Biochemist: A tryptophan sits in a loop of this YgjP-like metallopeptidase domain-containing protein, beside helices rich in glutamate. That surface is our target, and the binder is an antibody Fv.

Target sequence: MITTEEFKKEVWRLAYKVGVEPKEIHIRKMKNKWASCSAKGRLTFDSSILSESTETRFEIIIHELLHLKYPNHGKMFKRLLDAYLRNEIDIMMK

Starting Fv: VH: EVQLVQSGAEVKKPGSSVKVSCKASGGSFNKYYFSWVRQAPGQGLEWMGVISPYFDTENYAQKFQGRVTITADESTSTAYMELSSLRSEDTAVYYCARSLSVLLNIKYWGQGTLVTVSS VL: NFMLTQPHSVSESPGKTVTISCTRSSGSIGRSFVQWYQQRPGSAPTTVIYENNKLPSGVPDRFSGSIDSSSNSASLTISGLKTEDEADYYCQSYDLSVRYVVFGGGTKLTVL

In silico complex, binder last:
Amino acid sequence: MITTEEFKKEVWRLAYKVGVEPKEIHIRKMKNKWASCSAKGRLTFDSSILSESTETRFEIIIHELLHLKYPNHGKMFKRLLDAYLRNEIDIMMK
Amino acid sequence: EVQLVQSGAEVKKPGSSVKVSCKASGGSFNKYYFSWVRQAPGQGLEWMGVISPYFDTENYAQKFQGRVTITADESTSTAYMELSSLRSEDTAVYYCARSLSVLLNIKYWGQGTLVTVSS
Amino acid sequence: NFMLTQPHSVSESPGKTVTISCTRSSGSIGRSFVQWYQQRPGSAPTTVIYENNKLPSGVPDRFSGSIDSSSNSASLTISGLKTEDEADYYCQSYDLSVRYVVFGGGTKLTVL
């Protein structure tokens, strides 16, 4: 389990790697999704994400960061998600 | 607390289709990945495909591409696997399985659904 | 794509230690997490190791997992072997580049 501050630091680190700049990062209870991305660049994450594994957090964070550039889950979105996630998993496993 | 309950056993004729259901309880349905894995009698585990509503992704093993359709219904918290053009080789126990990530580290398995394809 | 190769069967006496190997045919075993599943006859599989070496709640700590880069393999080790450990064991990994899951062929463990 990590703190809200540690989680936001993780989001900013990944945002730098992806090359995006979220406007705001919020954590609140969300029932039916892990996160949302507003048109203005606000990212909101379900508070239960703080208790998830690092690998699960990486996938969710990168997914939402990519929505700042790509609104739909086309081929480019999916390729970039896989590439960024692969890179983070490789770093973690070393 | 998470349970995956599958539909009952089925007996099918060659050339027909089967649709197996997997009702999930004990958590938000849309957040998760749902895989289908089958096991023919005396054989090993064989991955068929996966779906995630949140990640808007679905993928099928090449062997089943064109014959399998995996769907999800959020309103009933139910995942489905439909296999068409059934052959005797498709006789197997079909499992649904749930994971949190595309890494497919399965934590929960359904009880299995026996599908028998007999001539 | 890659394959995961397991021995067809292994056997060992109660109280002893057994190791089941899972060798990856191409690409590094260390690039993807490995899971291990136990399946008793007539039952659904259950997870005994996830993410190479992590134990789910309720799995005895006599189960352990490891990765060996030099042989490009993963291993499941069961110490203090009990007759209840007699089951089929499957390793599993994935290829993220094509979003594909790979299971090993399975190993029948006999406790004599």
């Amino acid at each position: 389990m990590i703190t809200t501050e540690e989680f936001k630091k993780e989001v900013w680190r990944l945002a730098y790697k992806v090359g995006v700049e979220p406007k705001e990062i919020h954590i609140r209870k969300m029932k039916n999704k892990w996160a949302s991305c507003s048109a203005k660049g606000r990212l909101t994450f379900d508070s239960s994400i703080l208790s998830e594994s690092t690998e699960t957090r990486f996938e969710i964070i990168i997914h939402e960061l990519l929505h700042l550039k790509y609104p739909n889950h086309g081929k480019m979105f999916k390729r970039l998600l896989d590439a960024y996630l692969r890179n983070e998993i490789d770093i973690m496993m070393k | 607390e998470v349970q995956l309950v599958q539909s009952g056993a089925e007996v099918k004729k060659p050339g027909s289709s089967v649709k197996v259901s997997c009702k999930a309880s004990g958590g938000s349905f849309n957040k998760y990945y749902f895989s289908w894995v089958r096991q023919a009698p005396g054989q090993g585990l064989e991955w068929m495909g996966v779906i995630s509503p949140y990640f808007d992704t679905e993928n099928y093993a090449q062997k089943f591409q064109g014959r399998v359709t995996i769907t999800a219904d959020e309103s009933t918290s139910t995942a489905y696997m439909e296999l068409s053009s059934l052959r005797s080789e498709d006789t197997a126990v079909y499992y649904c399985a749930r994971s949190l990530s595309v890494l497919l580290n399965i934590k929960y398995w359904g009880q299995g659904t026996l599908v028998t394809v007999s001539s | 794509n890659f394959m995961l190769t397991q021995p067809h069967s292994v056997s060992e006496s109660p109280g002893k230690t057994v190791t089941i190997s899972c060798t990856r045919s191409s690409g590094s075993i260390g690039r993807s997490f490995v899971q291990w599943y136990q399946q008793r006859p007539g039952s659904a599989p259950t997870t005994v190791i996830y993410e190479n070496n992590k134990l789910p709640s309720g799995v005895p700590d006599r189960f352990s997992g490891s990765i060996d880069s030099s042989s490009n393999s993963a291993s499941l080790t069961i110490s203090g072997l009990k007759t209840e450990d007699e089951a089929d064991y499957y390793c599993q990994s994935y290829d993220l580049s094509v979003r594909y899951v790979v299971f090993g062929g399975g190993t029948k463990l006999t406790v004599l």

Structural biologist: Every structure and outcome we discuss is computed, with nothing measured. Numbering runs sequentially along each chain. H: and L: mark the antibody's heavy and light chains, and target residues have no prefix.

Biochemist: In CDR-H3, H:S101 just grazes T56 and E59. What does H:S101N do?

Structural biologist: It is predicted to be neutral. Asparagine rests against T56 and hydrogen-bonds to it, perhaps only repaying the cost of shedding water. The starting design remains the current lead.

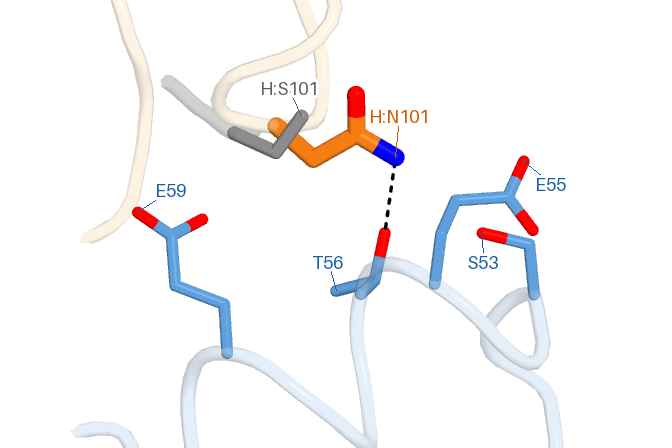
H:S101N near T56 and E59, with the old side chain gray, the new one orange and target residues blue. The close-ups each come from a single predicted structure, whose polar contacts are dashed; the text counts only contacts that most of the models share.

Biochemist: H:F55, in CDR-H2, lies against the helical residues E59 and H63. How does H:F55T fare?

Structural biologist: The modelled interaction gets weaker. Threonine still meets H63 but loses E59, probably because it cannot span the surface the ring covers.

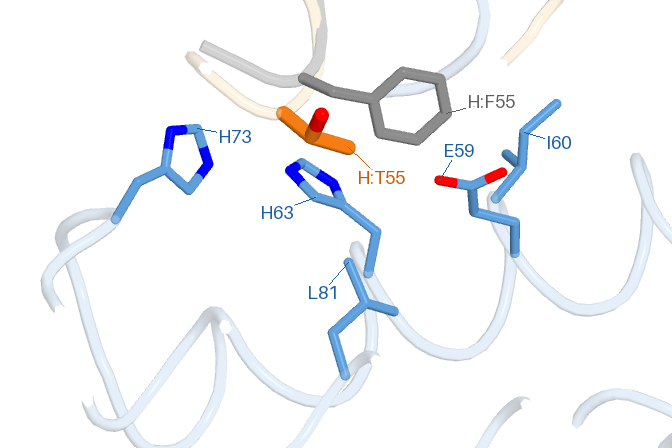
H:F55T with E59, I60 and H63.

Biochemist: H:Y54, also in CDR-H2, contacts K33, W34 and H63 and hydrogen-bonds to E64. In CDR-L1, L:R31 pairs with D90 but sits near the positive R86. What about H:Y54R + L:R31S?

Structural biologist: That variant is predicted to destabilize the complex. H:R54 keeps W34 and forms a salt bridge with E59, but loses tyrosine's other partners, while L:S31 only brushes M93. CDR-H1 also loses hydrogen bonds to the target loop. A looser hold there may be responsible, though neither substitution is isolated.

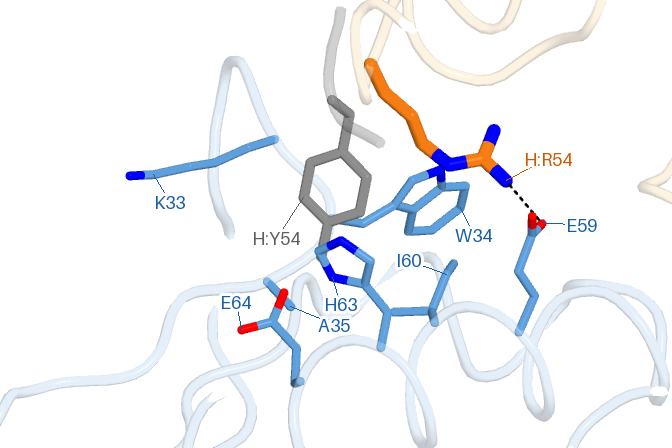
H:Y54R with K33, W34, E59, H63 and E64.

Biochemist: Suppose the ring against E59 and H63 changes along with L:S32, which skims M93 from CDR-L1: H:F55T + L:S32Q?

Structural biologist: The pair is predicted to be strongly deleterious. No reliable binding arrangement emerges, so contacts cannot explain it. H:F55T alone costs less, which suggests the glutamine adds to the damage.

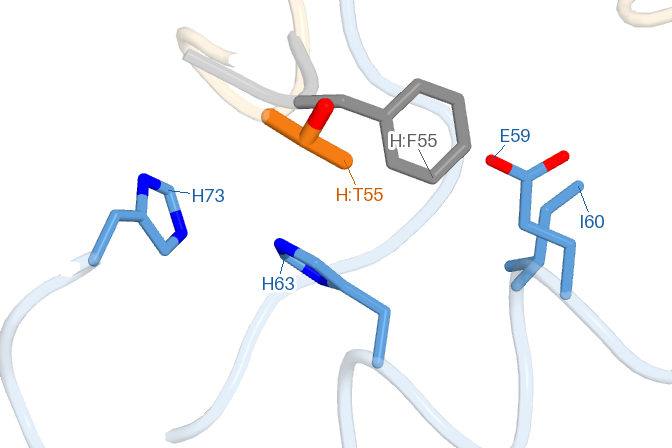
H:F55T with E59, H63 and H73.

Biochemist: L:R99 in CDR-L3 forms a salt bridge with D82. Does L:R99K matter?

Structural biologist: The modelled interaction is about the same, so the current lead stays. Lysine keeps the bridge, and H:K31 picks up contact with N32. Either positive side chain seems to suit D82.

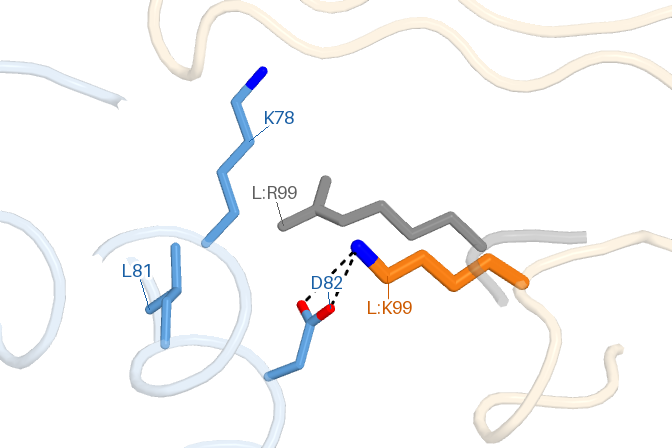
L:R99K with K78, L81 and D82.

Biochemist: And L:R31E, reversing the charge that pairs with D90 and lies near R86?

Structural biologist: It is predicted to be neutral and is not kept. Glutamate hardly reaches M93, while the L:S97 backbone gains a hydrogen bond to R86 and H:V102 meets E55. Losing an attraction and a repulsion together may roughly cancel.

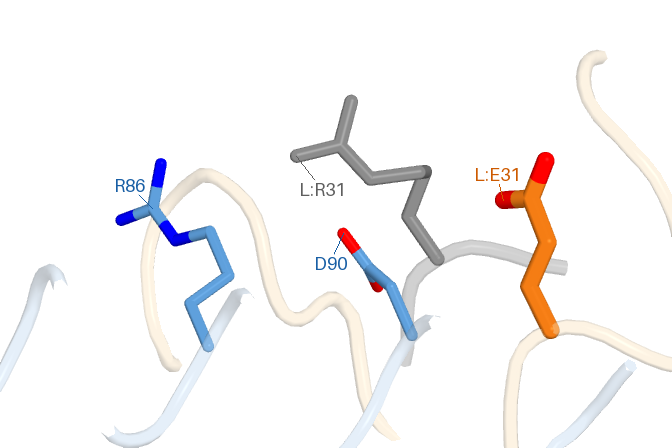
L:R31E with R86 and D90.

Biochemist: What happens when H:F55S puts serine in place of the ring on E59 and H63?

Structural biologist: The complex is predicted to be destabilized. The serine's backbone hydrogen-bonds to H73, but the ring's packing disappears. As with threonine, a small polar residue apparently leaves too much of this helix uncovered.

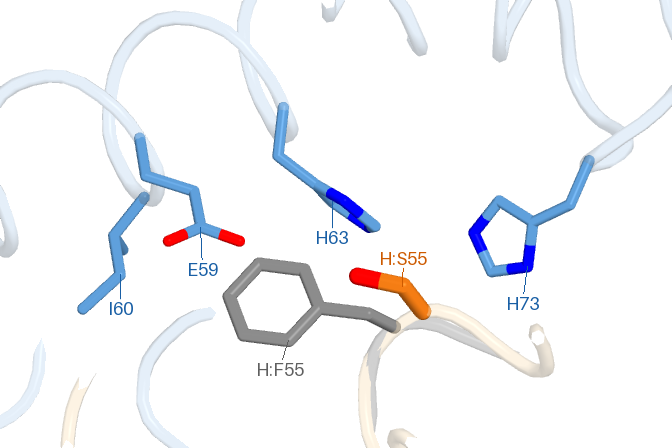
H:F55S with E59, H63 and H73.

Biochemist: H:L100 in CDR-H3 makes only glancing contact with T56. What comes of H:L100R?

Structural biologist: It is predicted to stabilize the complex, and this variant becomes the current lead. Arginine lies along E52 and forms a salt bridge with it. Its length and charge probably let it engage an acidic loop residue that leucine cannot use.

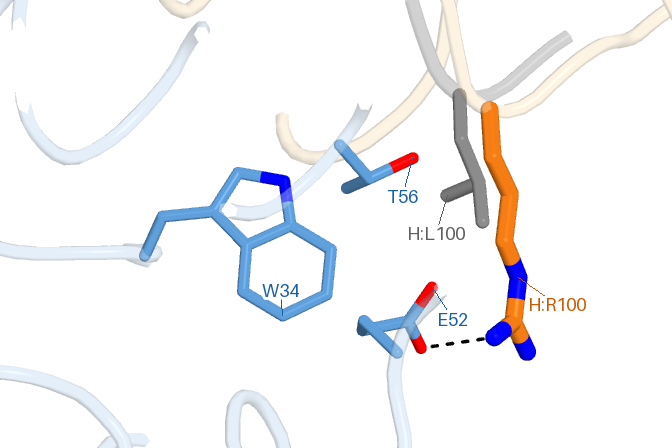
H:L100R with W34, E52 and T56.

Biochemist: In this lead, L:R31 pairs with D90 near the positive K94, and L:R99 bridges to E59 and D82. How about L:R31S + L:R99K?

Structural biologist: The modelled interaction gets much stronger, and both substitutions are carried forward. L:K99 nestles against D82 and keeps that salt bridge, L:S31 grazes M93, and the L:S97 backbone hydrogen-bonds to R86. Less repulsion and a snugger fit at D82 may both contribute. L:R99K alone is predicted to be neutral in the starting design, but that is a different background, so I cannot divide the credit.

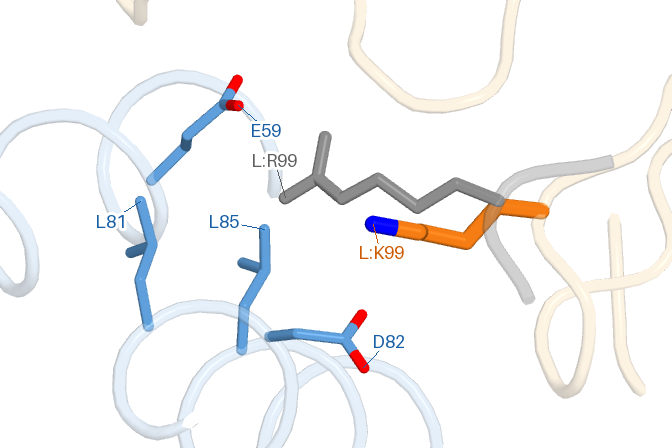
L:R99K with E59, D82 and L85.

Biochemist: H:Y54 now rests on K33 and W34 and hydrogen-bonds to the A35 backbone, while L:F33 in CDR-L1 leans on M93. What is the verdict on H:Y54H + L:F33Y?

Structural biologist: Together they are predicted to be deleterious. L:Y33 still meets M93, but H:H54 retains only W34. Elsewhere, H:R100 loses its close fit against E52, and L:S97 its bond to R86. The smaller, more polar histidine ring may cover the target loop less well, although the light-chain substitution could also contribute.

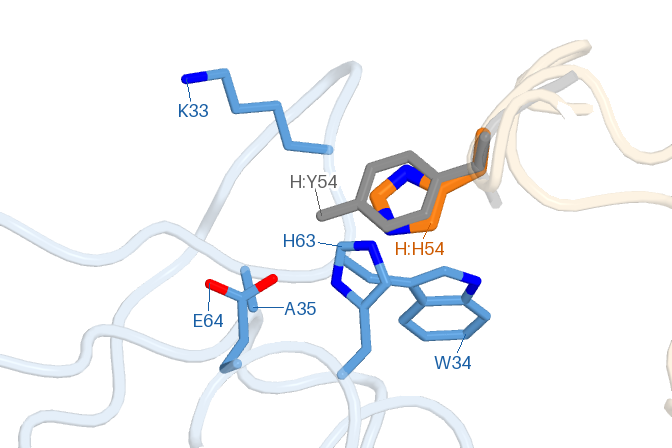
H:Y54H with K33, W34 and A35.

Biochemist: With L:S31 scarcely touching M93, what does L:S31I give?

Structural biologist: A weaker modelled interaction. Isoleucine makes the same marginal contact, so the contacts offer no explanation. Possibly a branched, hydrophobic side chain sits poorly in this loop.

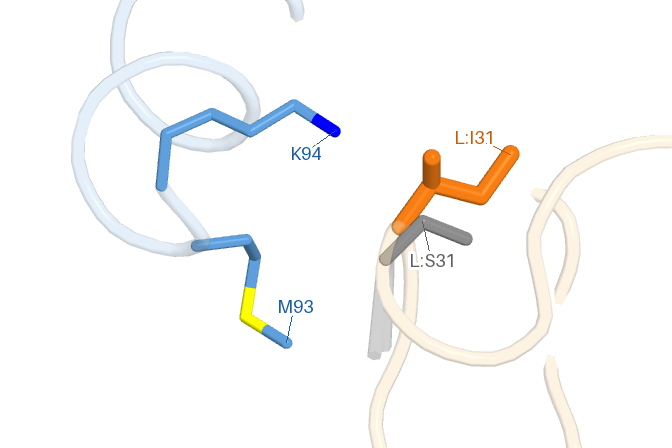
L:S31I with M93 and K94.

Biochemist: Take the tyrosine that contacts K33, W34 and the A35 backbone. How does H:Y54V turn out?

Structural biologist: It is predicted to destabilize the complex severely, and the antibody can no longer be placed on the target with confidence. Valine is hydrophobic but short, so I infer that this position needs the reach and flat face of a ring beside W34.

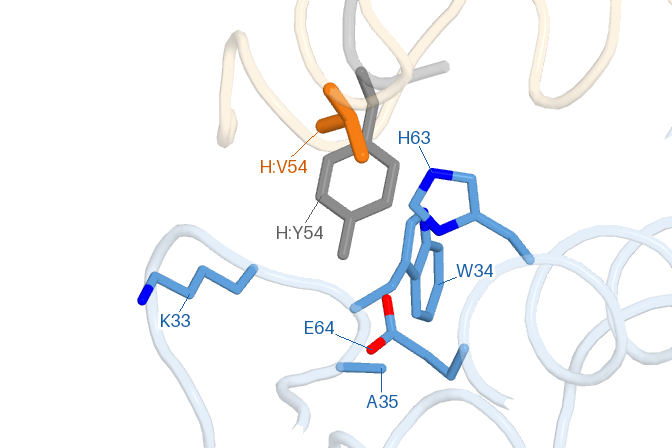
H:Y54V with K33, W34, A35 and H63.

Biochemist: H:L103 in CDR-H3 sits against the helical residues E55 and I89. What follows from H:L103N?

Structural biologist: The modelled interaction gets far weaker. Asparagine loses I89 and only skims E55. Its neighbors suffer too: H:S101 lets go of E55, and H:V102 of L85. New contacts from H:K31 and H:Y54 do not compensate. Asparagine is close to leucine in size, so leucine's nonpolar surface is probably what seats this loop against the helices.

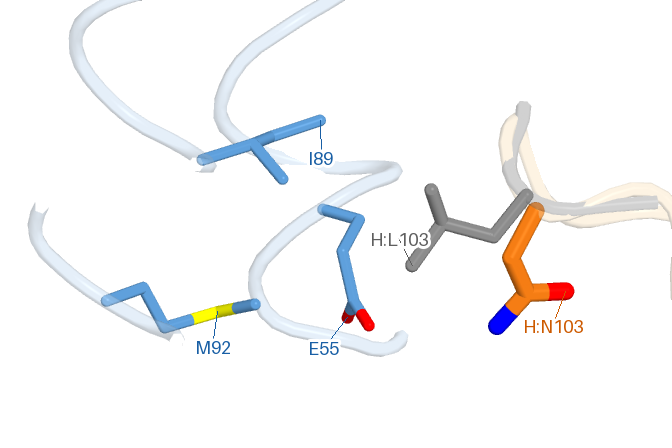
H:L103N with E55, I89 and M92.

Biochemist: In CDR-H2, the H:D56 backbone hydrogen-bonds to K78, and H:Y54 engages K33, W34 and A35. What about H:Y54L + H:D56S?

Structural biologist: This variant is predicted to be highly deleterious, with a binding geometry too uncertain to read contacts from. Loss of the aromatic ring would fit the valine result, but the serine's share is unknown.

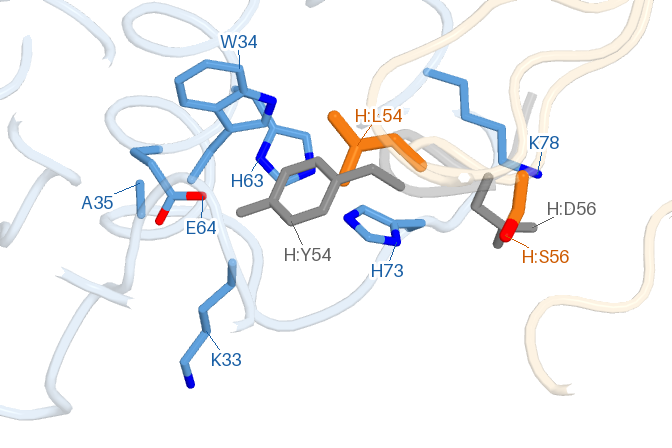
H:Y54L + H:D56S with K33, W34, H73 and K78.

Biochemist: L:G30 in CDR-L1 is just within reach of M93. What does L:G30T do?

Structural biologist: The modelled interaction hardly changes, and the current lead keeps its glycine. Threonine also only brushes M93, so this position seems too peripheral for a small side chain to matter.

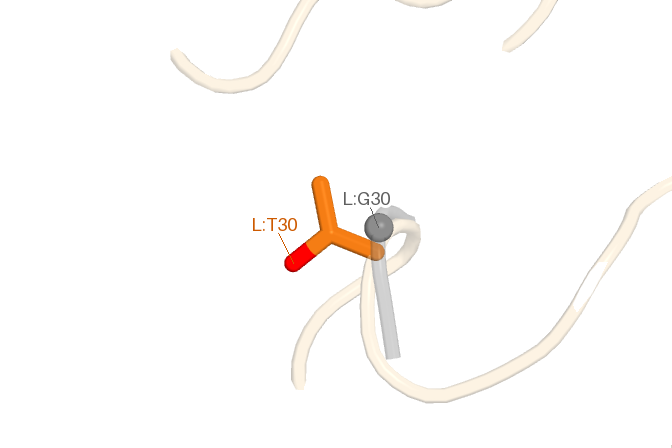
L:G30T, with no target residue near enough to be drawn.

Biochemist: H:Y33 in CDR-H1 hydrogen-bonds to E59. How does H:Y33K fare?

Structural biologist: It is predicted to be beneficial and joins the current lead. Lysine makes a salt bridge with E59. In addition, H:K31 hydrogen-bonds to the backbone of the target's K33, H:T57 meets K78, and H:R100 settles against T56. A full positive charge probably complements this glutamate better than a neutral hydroxyl does.

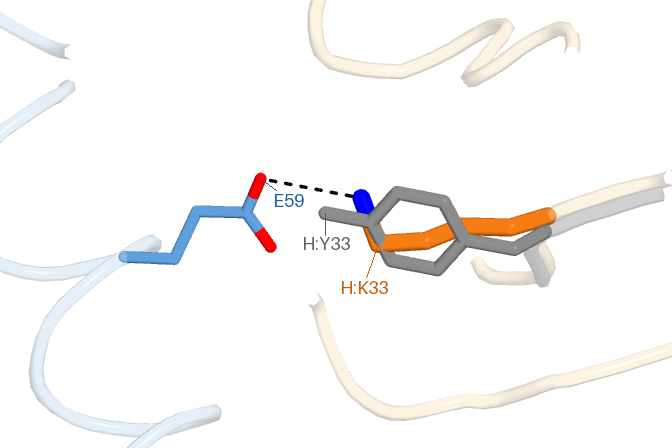
H:Y33K with E59.

Biochemist: H:Y54 still lies on K33 and W34 and bonds to A35, and L:G30 still grazes M93. What happens with H:Y54F + L:G30T?

Structural biologist: The pair is predicted to be neutral and is not adopted. Phenylalanine gives up the hydrogen bond but fits against K33, W34, A35 and H63, while threonine stays marginal at M93. H:K31 rearranges its hydrogen bonds, H:D56 gains one to H73, and H:R100 leaves T56. The gains and losses appear to balance.

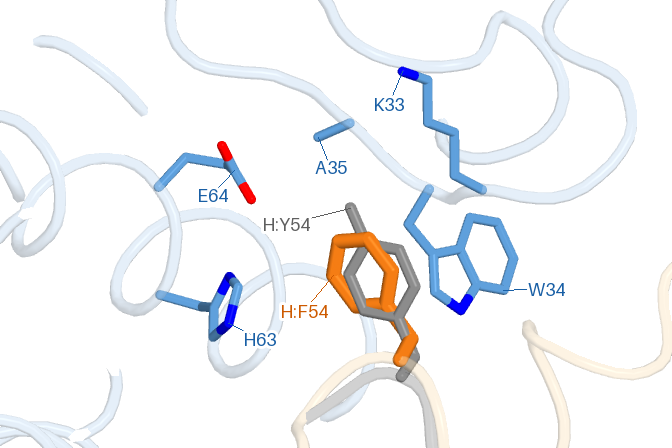
H:Y54F with K33, W34, A35 and H63.

Biochemist: And H:Y54F by itself, at that same contact with K33, W34 and A35?

Structural biologist: The modelled interaction is essentially unchanged, so the current lead stays. The ring has the same partners as in the paired variant. Tyrosine's hydroxyl therefore looks dispensable, and the six-membered aromatic ring seems to be what counts.

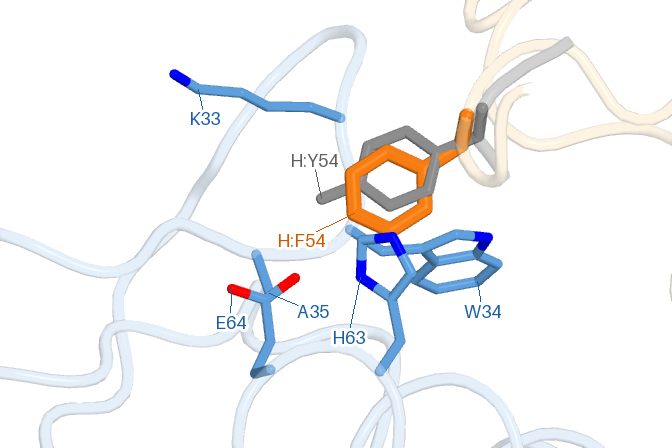
H:Y54F with K33, W34, A35, H63 and E64.

Biochemist: Which design comes out best overall?

Structural biologist: The one carrying H:Y33K + H:L100R + L:R31S + L:R99K. Its modelled interaction is far stronger than the starting design's, and its interface is predicted with confidence.

Final Fv: VH: EVQLVQSGAEVKKPGSSVKVSCKASGGSFNKYKFSWVRQAPGQGLEWMGVISPYFDTENYAQKFQGRVTITADESTSTAYMELSSLRSEDTAVYYCARSRSVLLNIKYWGQGTLVTVSS VL: NFMLTQPHSVSESPGKTVTISCTRSSGSIGSSFVQWYQQRPGSAPTTVIYENNKLPSGVPDRFSGSIDSSSNSASLTISGLKTEDEADYYCQSYDLSVKYVVFGGGTKLTVL

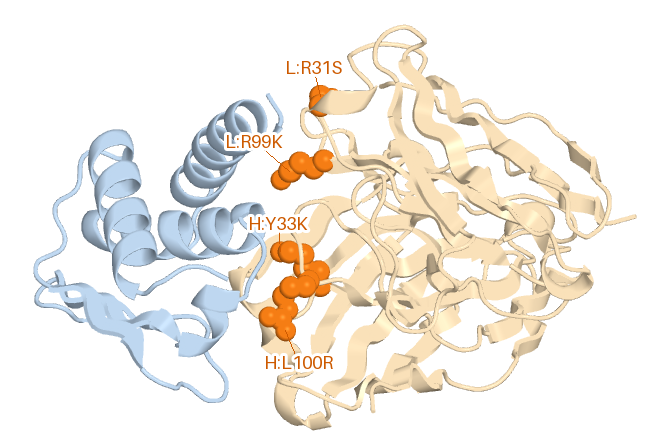
The whole final complex, with the target pale blue, the binder pale orange and the side chains that differ from the start as orange spheres.

Biochemist: So what does this target want from a binder?

Structural biologist: The predictions favor positive side chains facing its acidic residues: lysine at H:33 for E59, arginine at H:100 for E52 and lysine at L:99 for D82. H:K31 pairs with D46 in the same way, though no variant tests it. They also favor nonpolar packing alongside those charges, with tyrosine or phenylalanine at H:54 against K33 and W34, phenylalanine at H:55 across E59, I60 and H63, and leucine at H:103 against E55 and I89.

At the rim, the favored design has serine at L:31, introduced together with L:K99, and isoleucine there is predicted to be deleterious. The other things to avoid, by these predictions, are small polar residues at H:55, asparagine at H:103 and loss of the six-membered ring at H:54. An extra hydrogen bond, as from asparagine at H:101, does not by itself ensure a stronger modelled interaction.